# Mutating an antibody Fv against a viral HNH nuclease domain-containing protein

The target is a viral HNH nuclease domain-containing protein, possibly just one domain of it.

Target sequence: MNIYERLHSKGVLNVATGCIEFSGYRSNGYGIIKLNGKNQKAHRVSYILEHGEIPEGMVVRHKCDNPACFNVAHLELGTQQDNIKDMHERGRSKRVISDMDIAEIQASKESSKTLADRYGVTTRRINQLR

Starting Fv, numbered sequentially along each chain: VH: DVQLQESGPSLVKPSQTLSLTCSVTGDSISNKRWSWIRKFPGNRLEYMGYVLNDRIRRYNPSLKSRISITRDTSKNQYYLDLNSVTTEDTATYYCANRILDYWGQGTLVTVSA VL: DIVLTQSPATLSVTPGNSVSLSCRASQSVGWFLHWYQQKSHESPRLLIKYLDQLESGIPSRFRGRGRGTRFRLSINSVETEDFGMYFCQQSLTSHWTFGGGTKLEIK

Co-folded model of the target and the binder:
């Protein structure tokens, strides 16, 4: 499978939001795909395949606030400084968690800390969903 | 499908500014990246740079002081200006999109006294 | 600058035979490696993007492979329409560079 096929084989459409959510490994809520021996963020790979390389000093931001989403329609460029400010303002307590993720969290035997790190949210928010 | 067409002079004198236009049809140039590439005699290709919008432009460092890439969204066109040309700037100039999957036909520009 | 060295400079082949074209980068470029074909009096044509993504409309006899600094373009059973120049290009850095090209010609 080529890179596009590998990425999209891990995509699950959330019909309520239009998000295409990464179903594989996640770190801090972001989907992670290994390409050419290196880990890459799934949403960045999705952006690059459609729009080309990310300019120096820029990052790919989620319009949907769902870090697992890689739907290009939900992605935009921002400055590194703007992204840092948004992370401080929004924080992990305001990130989107899909209904499918909620079901996985509620069924899991893993600690709230482990789940918080996986989904990129606070332990308090994990505890509230359980 | 997207089509790109270069236009401009085929002969430019040394020290002048080379100015080319790329006309784009089949897609809007807004919110997308548009490139210039040139091919020298001897088959060497050089990426010159791109424009995305009024604030985001990226240029080949070897051309940085001489190159400007601009756009006019109302005409769906983007432009190359290369200042202070020499005979070393003689090349075929291509416009292309950022991921280089659509190319214009190319236009030969000769720099000669 | 990332220098891409293509070899051989010229490759003569009888149609029906398979060939492999080499591109070596001066530093690792990962999956940011692309291949173009340019026939006489035509514009460059993207064949393969991002290491192994065959561009729409490109025959499956073209394959890209490689990792790090060493990359190859394979053409299985060369056809007469395949003769021309082949270039690799890296997009890892903001300063994109092309290889010097390999001329594929009829033997």
């Amino acid at each position: 499978m080529n890179i596009y096929e590998r990425l999209h084989s891990k995509g699950v459409l959330n019909v309520a939001t239009g998000c295409i959510e990464f179903s594989g490994y996640r770190s801090n809520g972001y989907g992670i795909i290994k390409l050419n021996g290196k880990n890459q963020k799934a949403h960045r790979v999705s952006y690059i395949l459609e729009h080309g390389e990310i300019p120096e000093g820029m990052v790919v931001r989620h319009k949907c606030d769902n870090p697992a989403c890689f739907n290009v329609a939900h992605l935009e460029l921002g400055t590194q400084q703007d992204n840092i400010k948004d992370m401080h303002e929004r924080g992990r307590s305001k990130r989107v968690i899909s209904d499918m993720d909620i079901a996985e969290i509620q069924a899991s035997k893993e600690s709230s800390k482990t789940l918080a790190d996986r989904y990129g949210v606070t332990t308090r928010r994990i505890n509230q969903l359980r | 499908d997207v089509q790109l067409q270069e236009s401009g002079p085929s002969l430019v004198k040394p020290s002048q500014t080379l100015s080319l236009t790329c006309s784009v049809t089949g897609d809007s140039i807004s919110n997308k990246r548009w490139s210039w590439i040139r091919k020298f005699p001897g088959n060497r290709l050089e990426y010159m740079g791109y424009v995305l919008n009024d604030r985001i432009r990226r240029y080949n460092p070897s051309l940085k002081s001489r190159i400007s890439i601009t756009r006019d969204t109302s005409k769906n066109q983007y432009y190359l200006d290369l200042n202070s040309v020499t005979t070393e700037d003689t090349a075929t100039y291509y416009c292309a999109n950022r991921i280089l999957d659509y190319w214009g036909q190319g236009t030969l520009v000769t720099v000669s006294a | 600058d990332i220098v891409l060295t293509q070899s051989p400079a010229t490759l003569s082949v009888t149609p029906g035979n398979s060939v492999s074209l080499s591109c070596r980068a001066s530093q690792s470029v990962g999956w940011f490696l692309h291949w173009y074909q340019q026939k006489s009096h035509e514009s460059p044509r993207l064949l393969i993007k991002y290491l192994d993504q065959l561009e729409s409309g490109i025959p499956s006899r073209f394959r890209g492979r490689g990792r790090g600094t060493r990359f190859r373009l394979s053409i299985n059973s060369v056809e007469t329409e395949d003769f021309g120049m082949y270039f690799c290009q890296q997009s890892l850095t903001s300063h994109w560079t092309f290889g010097g090209g390999t001329k594929l010609e009829i033997k």

However plausible they look, all the structures and binding effects here are computed, not measured.

## Step 1: VH R58→K

The starting design is the first template, the best design so far and the one that receives the next mutation. Its VH R58, in CDR-H2, only grazes target P55 and E56. With R58→K, the predicted affinity for the target stays about where it was.

The lysine finds no steady partner. Elsewhere, VH R33 gains a salt bridge to target E53, while VL W31 and F32 lose some packing. A charge-preserving swap at the edge of the interface probably changes little, and the template keeps its arginine.

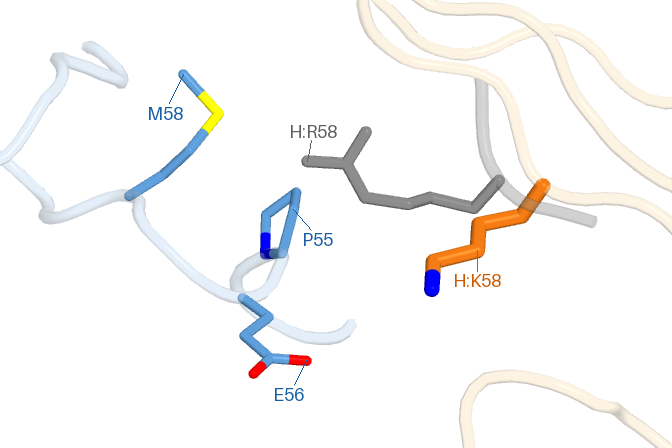
VH R58→K beside target P55, E56 and M58, with the old side chain gray, the new one orange and the target's residues blue. Throughout, dashed lines are the polar contacts of just the one model drawn; some don't hold up in repeat predictions, and the text doesn't count them.

## Step 2: VH I99→Y/VL H34→Y

VH I99 in CDR-H3 brushes target E50, H51 and G52, and VL H34 in CDR-L1 just reaches target E53. For I99→Y/H34→Y, predicted binding deteriorates sharply relative to the template.

The variant cannot be placed reliably on the target, so its contacts are unknown. Both mutations add bulk and may crowd the same stretch of target, but either could be responsible. Neither is kept.

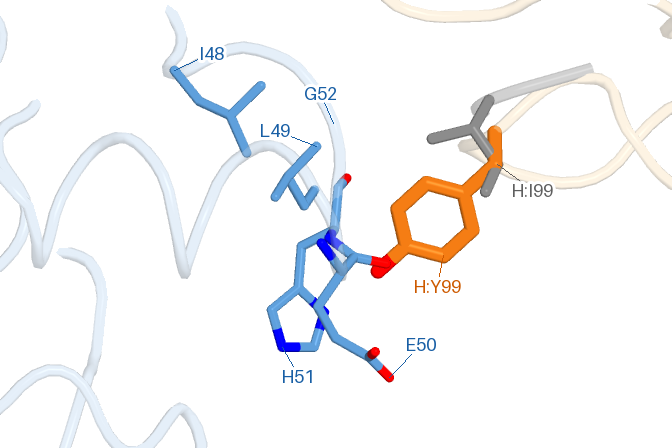
VH I99→Y, laid onto the template's pose, near target I48, L49, E50, H51 and G52.

## Step 3: VL G30→S/VL Y50→R

VL G30 in CDR-L1 makes only glancing contact with target N36. VL Y50 in CDR-L2 lies against target I48, L49 and E53, and hydrogen-bonds to E53 and the I48 backbone. The G30→S/Y50→R variant is expected to bind much worse.

No dependable pose emerges. Arginine could in principle pair with target E53, but it is a poor substitute for a ring resting on hydrophobic side chains. That makes Y50→R the likelier culprit, although losing the glycine may also matter. The template is unchanged.

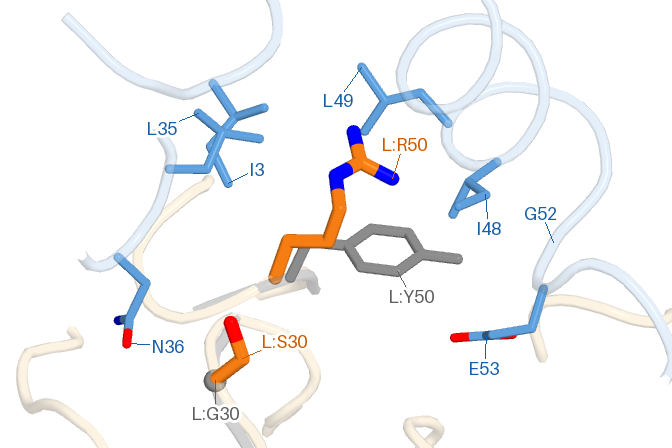
VL Y50→R and G30→S, laid onto the template's pose, with target I3, L35, N36, I48, L49, G52 and E53.

## Step 4: VH Y50→N

The heavy chain has its own Y50, in CDR-H2, which skims target P55. With Y50→N, the predicted affinity falls steeply.

The model settles on no convincing complex, and so faint an original contact does not explain so large a loss. The ring may support neighboring binder residues in a way that a small polar amide cannot. The tyrosine stays.

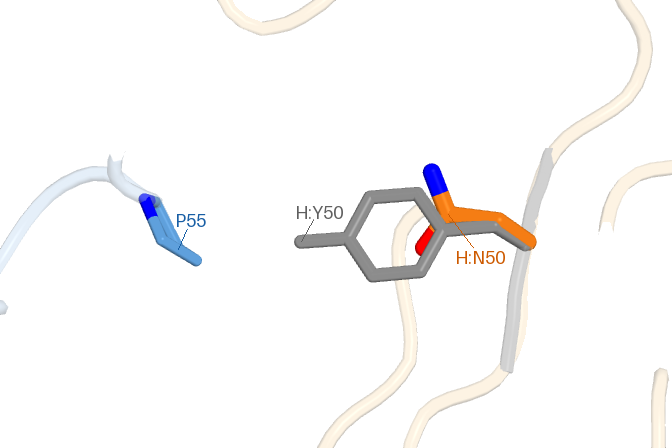
VH Y50→N, laid onto the template's pose, next to target P55.

## Step 5: VL L51→F/VL S91→Y

VL L51 in CDR-L2 is marginally in touch with target N36, while VL S91 in CDR-L3 sits against target E53 and hydrogen-bonds to it. Under L51→F/S91→Y, computed binding deteriorates compared with the template.

The variant's pose is uncertain. Tyrosine retains a hydroxyl but holds it much farther out than serine does, which could spoil the bond to target E53. The phenylalanine's share cannot be separated, and both mutations are dropped.

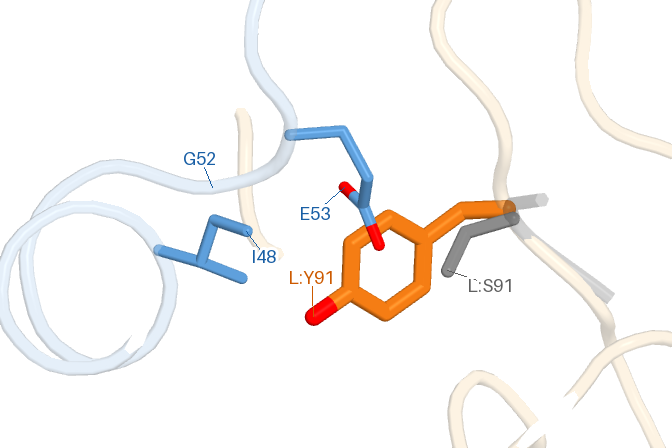
VL S91→Y, laid onto the template's pose, with target I48, G52 and E53.

## Step 6: VH R33→Y

VH R33 in CDR-H1 hydrogen-bonds to target Y47 and the backbone of target E53, and rests on target P55. The prediction for the R33→Y variant is that it binds worse.

There is no trustworthy pose to inspect. Arginine offers a flexible reach, several hydrogen-bond donors and a positive charge beside an acidic loop, a combination that tyrosine probably cannot replace. The template retains R33.

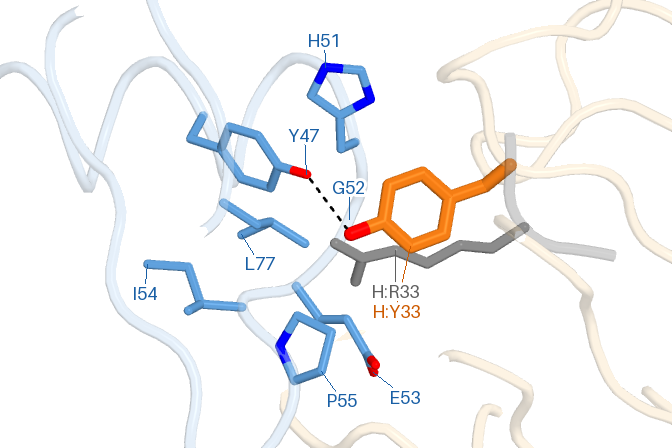
VH R33→Y among target Y47, H51, G52, E53, I54, P55 and L77.

## Step 7: VL Q53→T

VL Q53 in CDR-L2 lies along target N2 and I3 and hydrogen-bonds to the backbone of target Y4. With Q53→T, the modelled affinity falls.

Here too the binding geometry is unresolved. Threonine is shorter and branches close to the backbone, so it may fail to reach the target's N-terminal residues. The mutation is discarded.

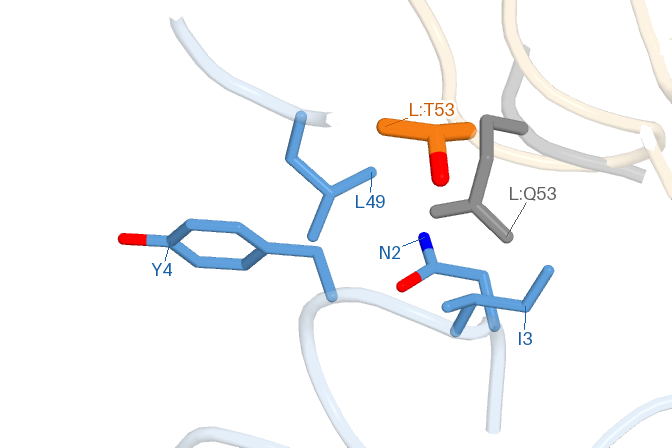
VL Q53→T facing target N2, I3, Y4 and L49.

## Step 8: VH Y50→K

This step returns to the CDR-H2 tyrosine that lightly meets target P55. For Y50→K, predicted binding deteriorates against the template, though less than it does with asparagine.

The lysine variant yields no reliable placement. Its long carbon chain might replace a little of the ring's bulk, but a positive charge near target E53 appears not to make up the rest. The starting design remains the template.

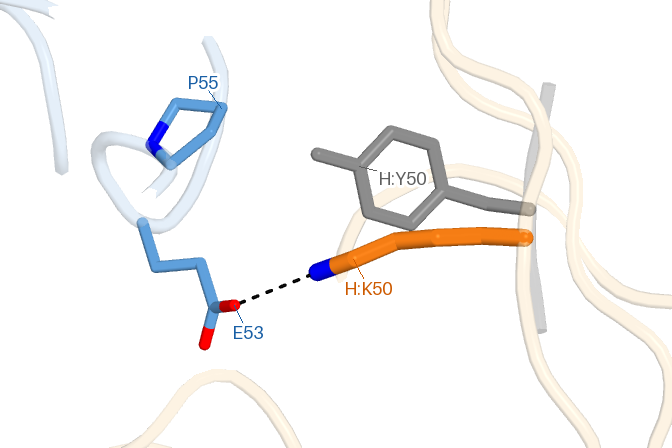
VH Y50→K near target E53 and P55.

## Step 9: VL D52→G

VL D52 in CDR-L2 rests against target N2. The D52→G variant is computed to bind far worse.

Its position on the target is indeterminate. The lost contact alone seems too modest to account for this. Glycine also frees the backbone, which may loosen the loop that presents VL Y50 and Q53. The aspartate is retained.

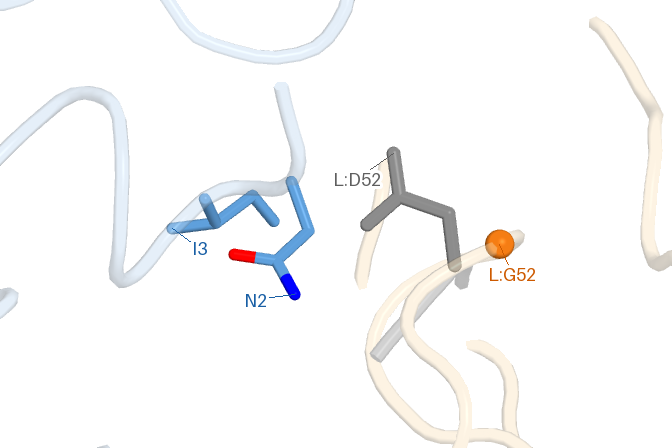
VL D52→G, laid onto the template's pose, beside target N2 and I3.

## Step 10: VH Y50→F/VL Q53→M

VH Y50 is at the fringe of target P55, and VL Q53 contacts target N2, I3 and the Y4 backbone. With Y50→F/Q53→M, the predicted affinity rises.

VH F50 still only grazes the target, at E53 and P55. VL M53 gives up the hydrogen bond and nestles against target N2, Y4 and L49. Elsewhere, VH R33 gains a salt bridge to target E53 and VH I56 reaches target P55, although some other packing is lost.

Methionine keeps glutamine's reach while better suiting the nonpolar surface of target Y4 and L49, and phenylalanine keeps the ring that asparagine and lysine lack. Either could explain the gain. The double mutant becomes the template.

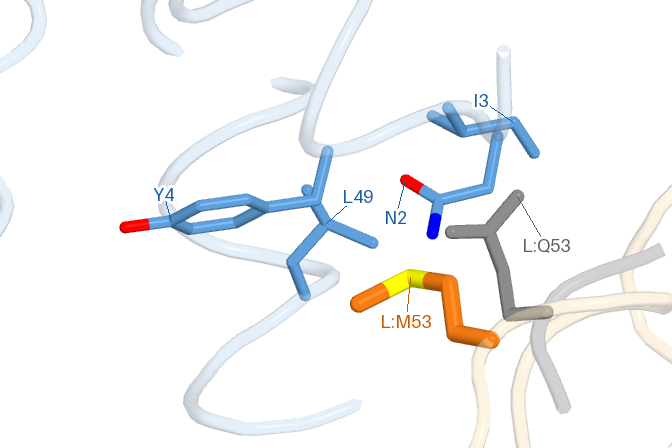
VL Q53→M against target N2, I3, Y4 and L49.

## Step 11: VL S94→D

In the new template, VL S94 in CDR-L3 hydrogen-bonds to target E53. For S94→D, modelled binding improves over the template.

The pose shifts. VL D94 now lies against target P55 and E56, with hydrogen bonds to E56 that involve the backbone of each residue. VH F50 and L52 close onto target P55, and VL W31 regains target V45.

The charges alone would suggest a loss, since the aspartate sits near the like-charged target E56, and the salt bridges from VH R33 to target E53 and VH R98 to target E50 disappear. The new hydrogen bonds and closer packing apparently outweigh this. D94 joins the template.

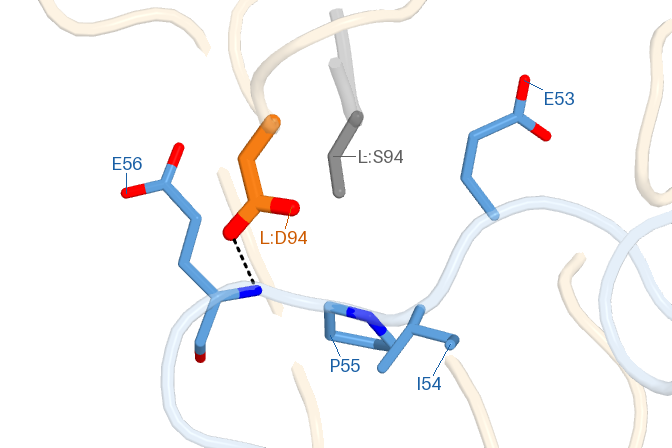
VL S94→D alongside target E53, I54, P55 and E56.

## Step 12: VH F50→Y/VL M53→Q

These mutations undo step 10 while leaving VL D94 in place. In the template, VH F50 presses on target P55, and VL M53 on target N2 and L49. The F50→Y/M53→Q variant is predicted to bind much worse.

The pose moves again. VH Y50 only skims target E53 and P55, and VL Q53 touches target N2 and Y4 but misses L49. VH L52 leaves target P55, and VH R98 loses target E50 and H51. VH R33 gains polar contacts, including its salt bridge to target E53, without rescuing the variant.

This supports the value of the more hydrophobic pair, though it still does not show which member matters more. The template keeps both.

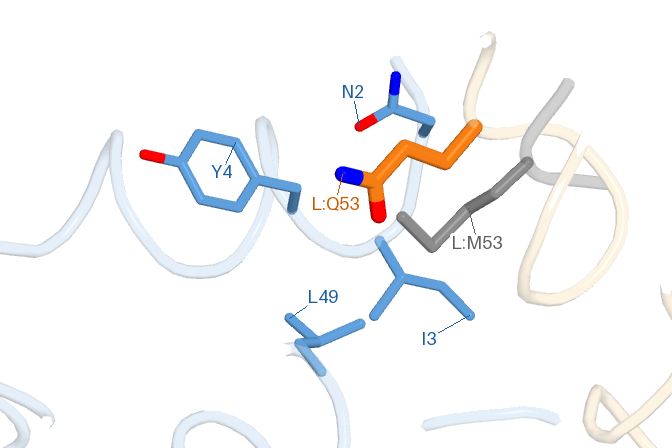
VL M53→Q with target N2, I3, Y4 and L49.

## Step 13: VL F32→L

VL F32 in CDR-L1 leans on target I48 and E53. With F32→L, the computed affinity rises.

The leucine itself hardly reaches target E53, and the gains lie elsewhere. VL W31 adds target Q40, VL M53 adds target Y4, and the backbone of framework residue VL G68 hydrogen-bonds to target N36, which VL L51 no longer rests on. The smaller side chain may let its neighbors settle more closely. L32 is carried forward.

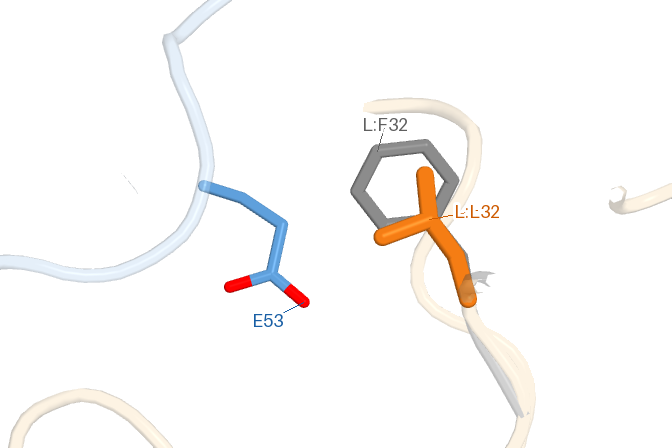
VL F32→L near target E53, with the previous binder laid onto the new pose.

## Step 14: VL G30→F

In this template, VL G30 hydrogen-bonds through its backbone to target N36. For G30→F, predicted binding deteriorates relative to the template.

The phenylalanine preserves that bond and adds packing on target G37 and K38, and VL Y50 gains a hydrogen bond to the target I48 backbone. However, VL W31 loses target L49 and VL G68 loses its bond to target N36. The ring may nudge the loop out of its best fit, so the glycine stays.

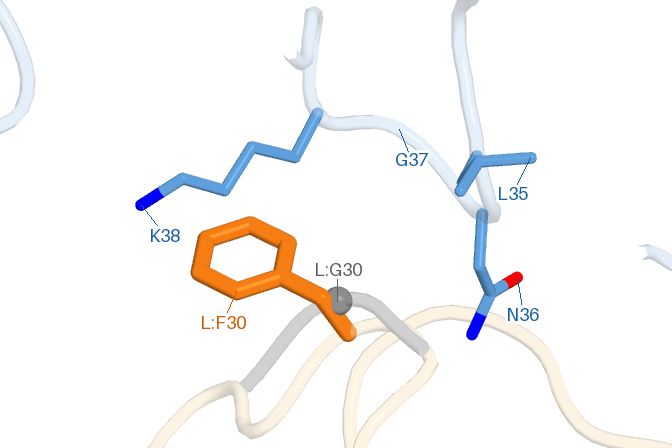
VL G30→F beside target L35, N36, G37 and K38.

## The best design

The best design is the one from step 13, combining VH Y50→F with VL F32→L/Q53→M/S94→D. It is predicted to bind far better than the starting Fv, and its interface is modelled with confidence.

Its sequence: VH: DVQLQESGPSLVKPSQTLSLTCSVTGDSISNKRWSWIRKFPGNRLEYMGFVLNDRIRRYNPSLKSRISITRDTSKNQYYLDLNSVTTEDTATYYCANRILDYWGQGTLVTVSA VL: DIVLTQSPATLSVTPGNSVSLSCRASQSVGWLLHWYQQKSHESPRLLIKYLDMLESGIPSRFRGRGRGTRFRLSINSVETEDFGMYFCQQSLTDHWTFGGGTKLEIK

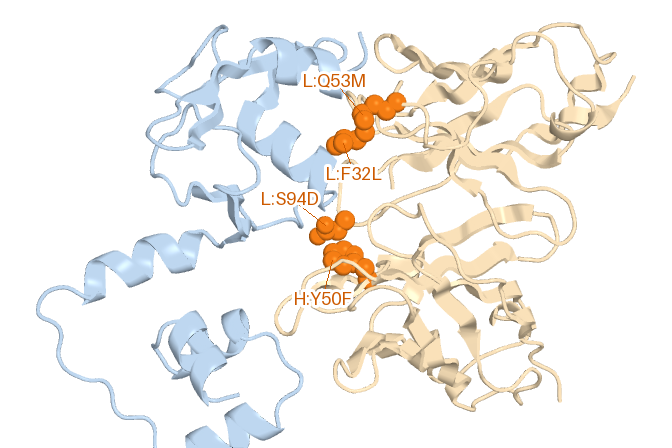
The whole final complex, with the target pale blue, the binder pale orange and the side chains that differ from the start as orange spheres.

## What this target wants from a binder

On the target's helical face, the predictions favor hydrophobic coverage. VL W31 spreads across target I3, L35, Q40, V45, I48 and L49, and VL Y50 covers target I48 and L49 while hydrogen-bonding to E53. A long nonpolar side chain at VL 53 appears to suit target Y4 and L49, though methionine is only tested together with VH F50. Next to W31, leucine is preferred over phenylalanine at VL 32 and glycine over phenylalanine at VL 30.

Along the target's E50 to M58 stretch, they favor nonpolar packing on P55, supplied by VH F50, L52 and I56, surrounded by hydrogen bonds. VH R98, R33 and R58 engage the backbones of target E50, E53 and E56 respectively. The small VL S91 bonds to target E53, and VL D94 bonds to target E56 despite their shared charge.

The predictions argue against asparagine or lysine at VH 50, tyrosine at VH 33, glycine at VL 52 and threonine at VL 53. Extra aromatic bulk near target E50 to E53 and arginine at VL 50 also look risky, although that evidence comes from double mutants. Salt bridges to the target's glutamates are not favored when they come at the expense of close packing.